# Fitting a nanobody to a Fis-like protein

The site on this putative Fis-like DNA-binding protein from bacteria posed a problem of mixed chemistry. Acidic and basic side chains shared its helices with aromatic rings, and its loops offered polar backbone groups. Any binder had to accommodate opposite charges and nonpolar surface within one footprint.

Target sequence: MTQNNLDSLNETKISLRENVAEVMRHYFASLKGEEPCNVYDFFLDEIEEPLLTVVMKYTRNNQSEAARILGVSRGTLRTMLKKFDML

Starting nanobody (VHH): QVQLVESGGALVQPGGSLRLSCAASGFTVNDARLRWYRQAPGKEREWVAGMKPKTPSTSYEDSVKGRFTISRDDARNTVYLQMNSLKPEDTAVYYCNVKYRGSYWGQGTQVTVSS

Predicted starting complex, target first:
Amino acid sequence: MTQNNLDSLNETKISLRENVAEVMRHYFASLKGEEPCNVYDFFLDEIEEPLLTVVMKYTRNNQSEAARILGVSRGTLRTMLKKFDML
Amino acid sequence: QVQLVESGGALVQPGGSLRLSCAASGFTVNDARLRWYRQAPGKEREWVAGMKPKTPSTSYEDSVKGRFTISRDDARNTVYLQMNSLKPEDTAVYYCNVKYRGSYWGQGTQVTVSS
Repeated sequence: MTQNNLDSLNETKISLRENVAEVMRHYFASLKGEEPCNVYDFFLDEIEEPLLTVVMKYTRNNQSEAARILGVSRGTLRTMLKKFDML
Repeated sequence: QVQLVESGGALVQPGGSLRLSCAASGFTVNDARLRWYRQAPGKEREWVAGMKPKTPSTSYEDSVKGRFTISRDDARNTVYLQMNSLKPEDTAVYYCNVKYRGSYWGQGTQVTVSS
């Protein structure tokens, strides 16, 4: 019965969509004349790694359960994990 | 601003070796996530090897593990892929990929392993 813990977190946090937009605004402001390059590919990498880190921790490194939770095949998950040096 | 120039691709016989280079400018290779990809004709581009920023930590696709070595030379600002015991199935265009405040690709260098 810790409904208040969830409400308290929501009180101090903006939505996922708002967080992504804020990070992106900060990113573009920080470029200082650099040309943005392949931002979609770059940002997917920046999102995938922490997502995999948290999900693998949640499943105590159970790859089958992590794949199920993420909605990908185990083969796809293993390729992603190797790419981030998590195997 | 950021530029990557791959070189070292060649025609070699099975069992041979090659060293690919990716000379970088506009950033410091030590600060970037470094990867090599390859694309064989009619196939999707596949990840081959990677190196995390600021550490000697490396990772490899299973089919090349033990044969290929990714490294960086901070003094020359260059990324390498040492390829040993080459097989015909290693034939592909090899691409250097760098992630540092964006994602950057080289032009590719052709490696052909054939008798």

Residues are numbered sequentially along each chain, without an antibody numbering scheme. All structures and effects came from computation, with no experimental measurement. Each mutant was made from, and compared with, the parent sequence, meaning the best design up to that point.

## S59A/S103G

The S59A/S103G mutant ranked far lower and had no reliable pose. In the parent, CDR2 Ser59 hydrogen-bonded to the backbone of target Lys82, while CDR3 Ser103 hydrogen-bonded to target Cys37, Asn38 and Asp41. Both hydroxyls were removed, and glycine may have loosened CDR3, but the effects could not be separated.

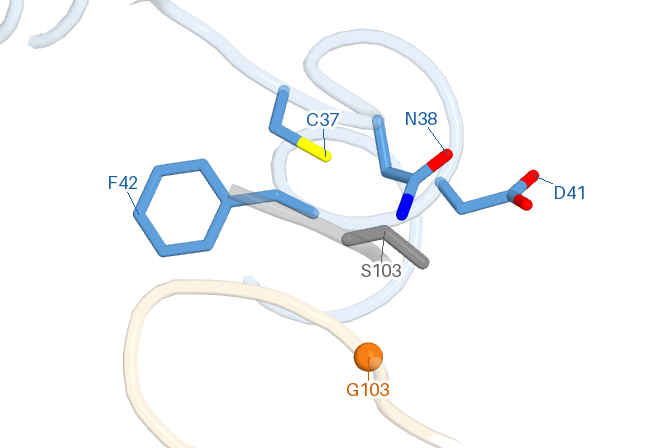
S103G is shown with target Cys37, Asn38, Asp41 and Phe42, with the old side chain gray, the new residue orange and the target blue. Here and below, any dashes link polar atoms that lie close in one sampled model; the description keeps to bonds found in a majority of the models.

## R101E

R101E was predicted to destabilize the complex severely. Arg101 in CDR3 had formed a salt bridge with target Glu34 and hydrogen bonds with target Tyr27 and Ser30. No dependable pose emerged, plausibly because the replacement brought acid toward acid.

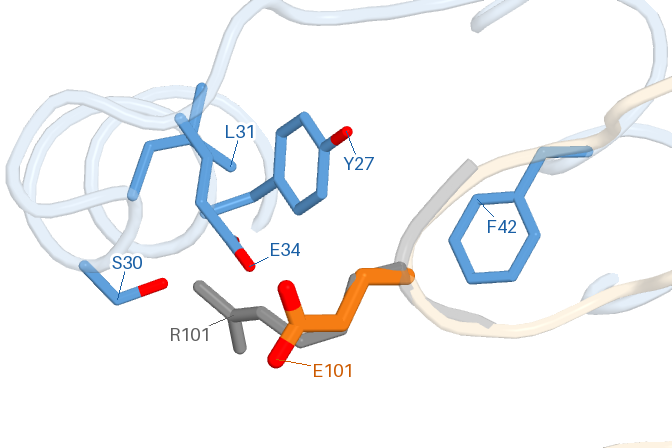
R101E is overlaid on the parent's pose near target Tyr27, Ser30 and Glu34.

## R101Y/S103D

With R101Y/S103D, the ranking fell steeply and the binding arrangement became uncertain. Tyrosine could not reproduce the salt bridge to target Glu34, and aspartate put negative charge where serine had hydrogen-bonded to target Asp41. Either could have been responsible.

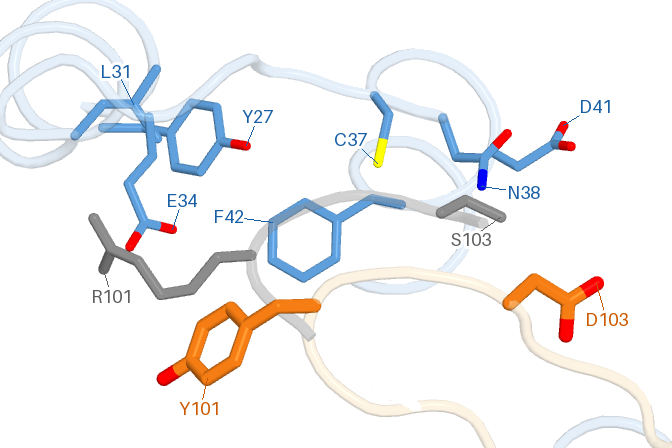
R101Y/S103D is shown with target residues including Glu34, Asp41 and Phe42.

## G102L/Y104N

G102L/Y104N ranked far below the parent and could not be placed reliably. In CDR3, Gly102 had only grazed target Tyr27, Cys37 and Phe42, while Tyr104 rested against that cysteine. Leucine may have crowded the loop, or asparagine may have supplied too little packing surface.

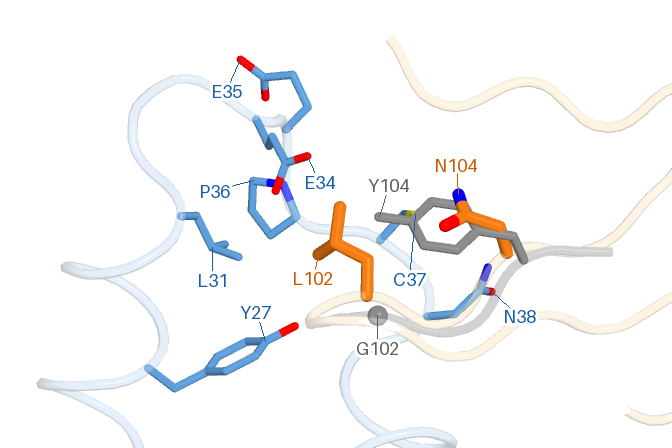
G102L/Y104N is shown with target residues including Tyr27, Pro36 and Cys37.

## R35K/R101G

A large destabilization was predicted for R35K/R101G, again without a trustworthy pose. Arg35 in CDR1 had paired with target Asp45, a role lysine could in principle keep. Glycine removed the side chain that reached target Glu34, making it a plausible but unproven cause. The starting sequence remained the parent.

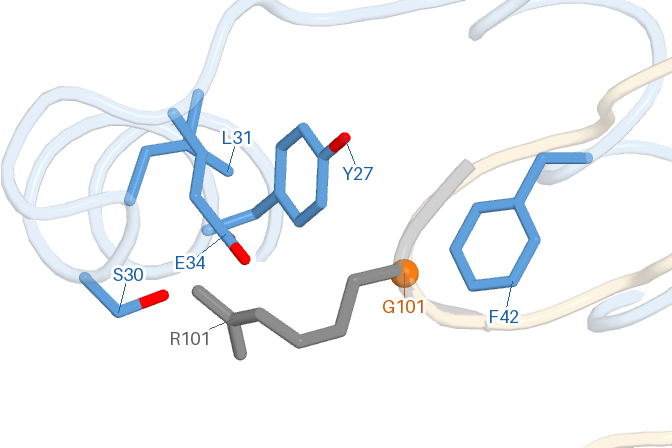
R101G is overlaid on the parent's pose near target Tyr27, Ser30 and Glu34.

## K99M

K99M ranked higher and became the parent sequence. Lys99 in CDR3 had lain against target Asp41, Phe42 and Asp45, forming a salt bridge with Asp41. Methionine gave up that pairing but still packed against Phe42 and Asp45. A flexible, nonpolar chain probably suited the aromatic ring better, and avoided the cost of stripping water from a charged group.

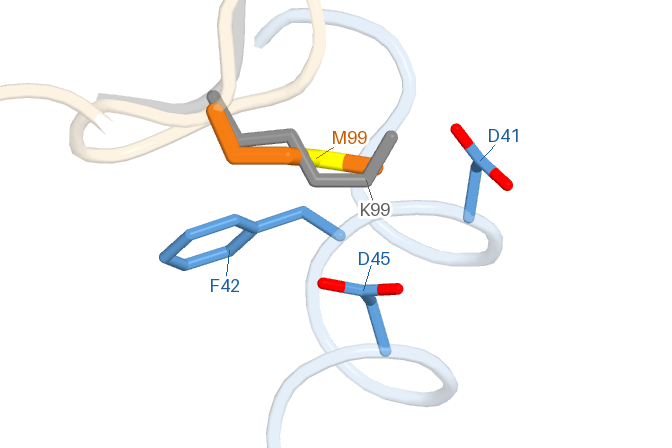
K99M is shown with target Asp41, Phe42 and Asp45.

## S59K

The S59K mutant ranked lower. Lysine gained a salt bridge with target Asp85 and a hydrogen bond to the backbone of target Leu87, while framework Asp62 paired with target Arg78. However, serine's hydrogen bond to the backbone of target Lys82 disappeared. That short bond may have been worth more than contacts made by a long, mobile side chain.

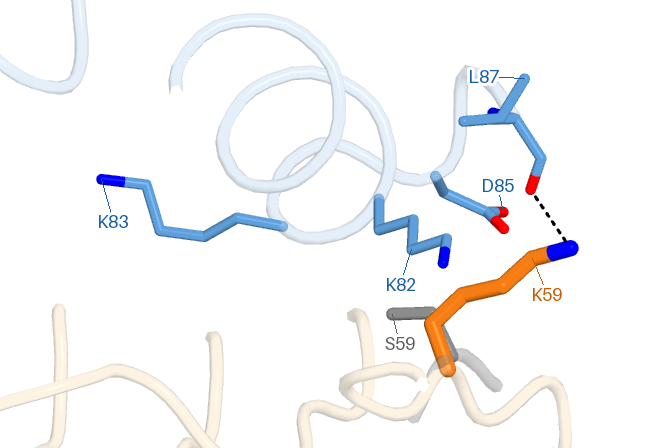
S59K is shown with target Lys82, Lys83, Asp85 and Leu87.

## R33K/S57R

R33K/S57R was predicted to stabilize the complex, and both replacements were carried forward. In CDR1, Lys33 kept arginine's salt bridges with target Asp45 and Glu49 and added Glu46. In CDR2, Ser57 had by now only brushed target Asp85, whereas arginine formed a salt bridge with it. Binder Lys52 also settled against target Phe84. Both replacements matched acidic partners, so neither could take sole credit.

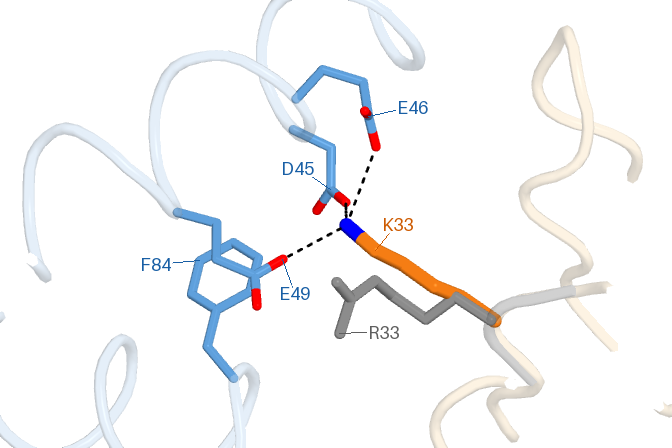
R33K is shown with target Asp45, Glu46, Glu49 and Phe84.

## K33P/R35K

The ranking dropped sharply for K33P/R35K. Proline made no lasting contact where Lys33 had engaged target Asp45, Glu46 and Glu49, and binder Arg101 lost its bond to the target Ser30 side chain. Binder Lys35 still paired with Asp45 and leaned on target Lys83. This pointed toward proline as the main cause, without isolating it.

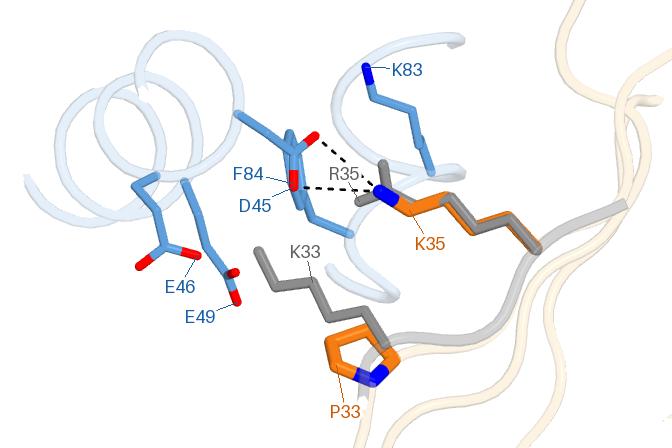
K33P/R35K is shown with target Asp45, Glu46, Glu49, Lys83 and Phe84.

## K54Y

K54Y left the ranking essentially unchanged and was not retained. Neither lysine nor tyrosine at this CDR2 position touched the target consistently, which probably explained the tolerance.

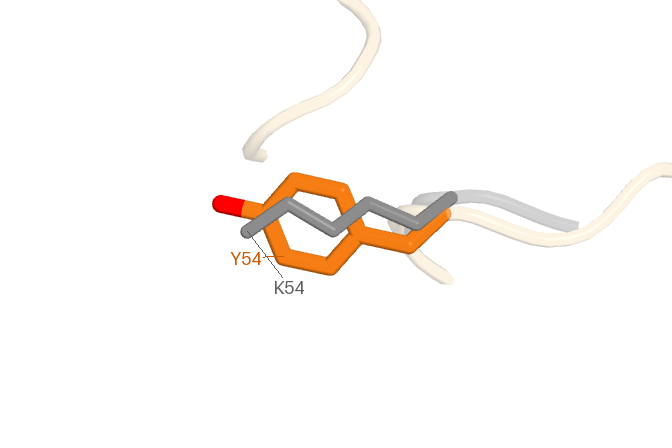
K54Y is shown with no target residue near enough to draw.

## R35Y/K54Y

R35Y/K54Y ranked higher and became the new parent. Binder Arg35 had paired with target Asp45, but at the price of sitting beside the like charge of target Lys83. Tyrosine hydrogen-bonded to Asp45 and packed against both residues without that repulsion. Framework Tyr37 gained a hydrogen bond to Lys83, although binder Arg101 lost one to the target Ser30 side chain.

Binder Tyr54 still made no steady contact. Since K54Y alone had been neutral, the gain most likely came from R35Y.

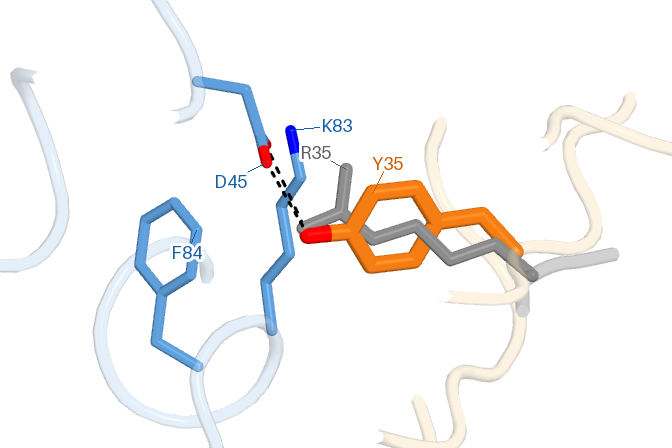
R35Y is shown with target Asp45, Lys83 and Phe84.

## Y35R/R101N

Y35R/R101N was predicted to destabilize the complex. Restoring binder Arg35 brought back both the salt bridge with target Asp45 and the like-charge encounter with target Lys83, which lost its bond to framework Tyr37. Binder Asn101 kept the backbone hydrogen bond to target Tyr27 but no longer engaged Ser30 or Glu34. Either change could have outweighed the extra packing gained by binder Lys52 and Met99.

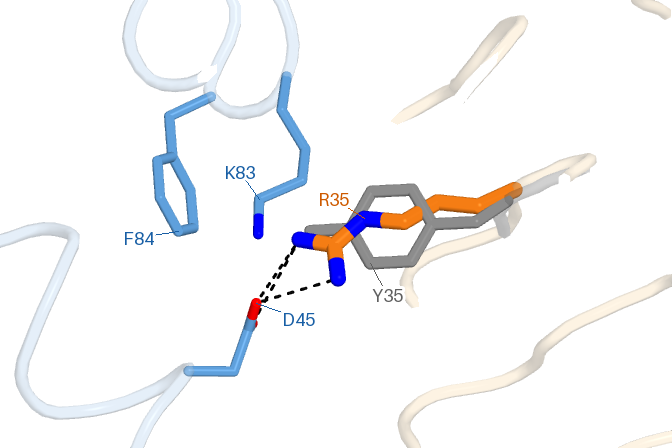
Y35R is shown with target Asp45, Lys83 and Phe84.

## Y35I

The Y35I mutant ranked much lower. Isoleucine kept none of tyrosine's contacts with target Asp45 and Lys83, and binder Lys33 lost its salt bridge with target Glu46, although binder Arg101 regained its bond to the target Ser30 side chain. Removing charge was evidently not enough: position 35 seemed also to need reach and a hydrogen-bond donor.

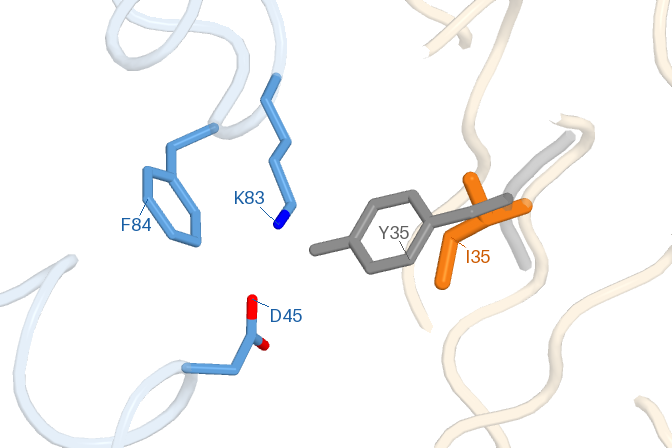
Y35I is shown with target Asp45, Lys83 and Phe84.

## G102I

For G102I, the prediction was a strongly destabilized complex. Isoleucine packed against target Cys37, which glycine had only skimmed, but that cysteine lost its backbone hydrogen bond with binder Ser103 and its packing with binder Tyr104. Framework Asp62 also lost target Arg78. New hydrogen bonds from binder Tyr104 and Trp105 to target Glu34 and Asp41, respectively, did not compensate. Bulk here probably displaced the loop, consistent with the earlier leucine mutant.

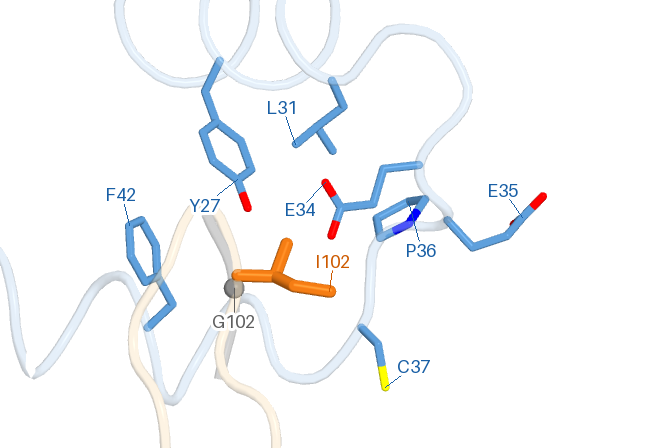
G102I is shown with target residues including Tyr27, Cys37 and Phe42.

## Y100H

Y100H ranked about level with the parent, which was kept. Both rings at this CDR3 position lay at the fringe of target Phe42, and added packing between binder Met99 and target Asp41 made no clear difference.

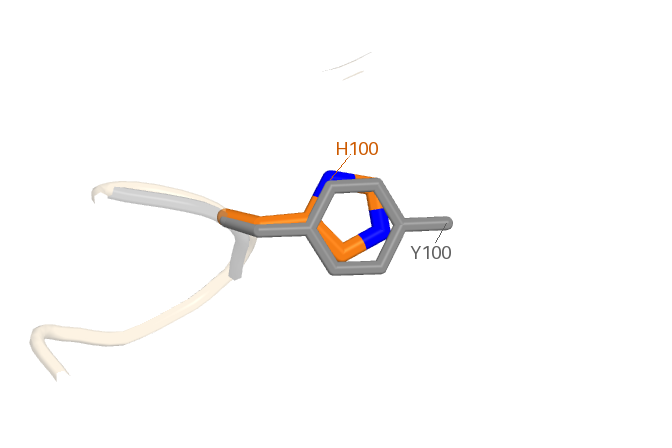
Y100H is shown with no target residue close enough to include.

## K33Y/S59T

K33Y/S59T fell far below the parent in rank. Binder Tyr33 offered only a hydrogen bond to target Glu49 in place of lysine's salt bridges. Binder Thr59 rested against target Lys82 and Asp85 but lacked serine's bond to the Lys82 backbone. Binder Tyr35 also lost packing against target Asp45, and binder Asp62 lost target Arg78. The blame could not be divided between the replacements.

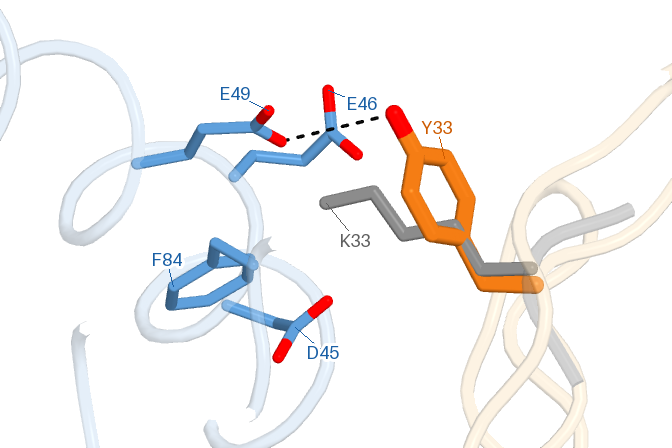
K33Y is shown with target Asp45, Glu46, Glu49 and Phe84.

## The resulting design

The best design carried R33K/R35Y/K54Y/S57R/K99M. It ranked far higher than the start, and its interface was predicted with confidence.

Final sequence: QVQLVESGGALVQPGGSLRLSCAASGFTVNDAKLYWYRQAPGKEREWVAGMKPYTPRTSYEDSVKGRFTISRDDARNTVYLQMNSLKPEDTAVYYCNVMYRGSYWGQGTQVTVSS

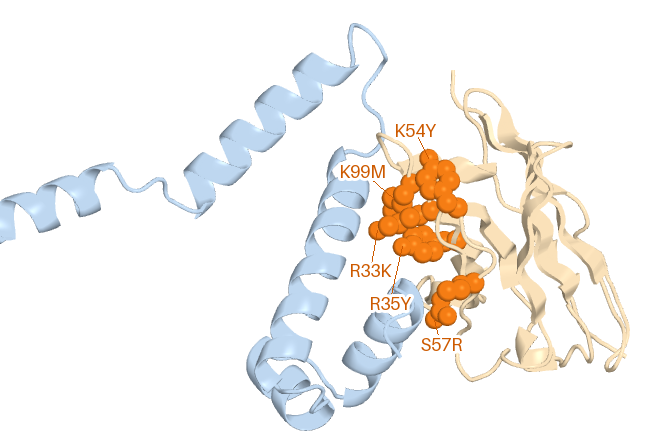
The final complex is shown with the target pale blue, the binder pale orange and the side chains that differ from the start as orange spheres.

## What this target wants from a binder

The predictions favored positive side chains facing the target's acids: binder Lys33 at Asp45, Glu46 and Glu49, Lys52 at Glu49, Arg57 at Asp85, and Arg101 at Glu34. Where the surface was mixed, they favored neutral residues, with binder Tyr35 spanning target Asp45 and Lys83, and binder Met99 against target Phe42. Framework Tyr37, Trp47 and Asp62, never varied, engaged the target's basic stretch of Arg78, Lys82 and Lys83.

Small residues appeared important for backbone contacts. Binder Ser59 bonded to target Lys82, while Gly102 seemed to leave room for Ser103 and Tyr104 to meet target Cys37. Binder positions 54 and 100 tolerated the replacements tried.

The predictions argued against bulk at binder position 102, an acid at 101, isoleucine at 35 and lysine at 59, and less directly against losing the positive charge at 33. Extra salt bridges did not guarantee a higher rank, and they appeared less useful when they displaced a backbone hydrogen bond or brought like charges together.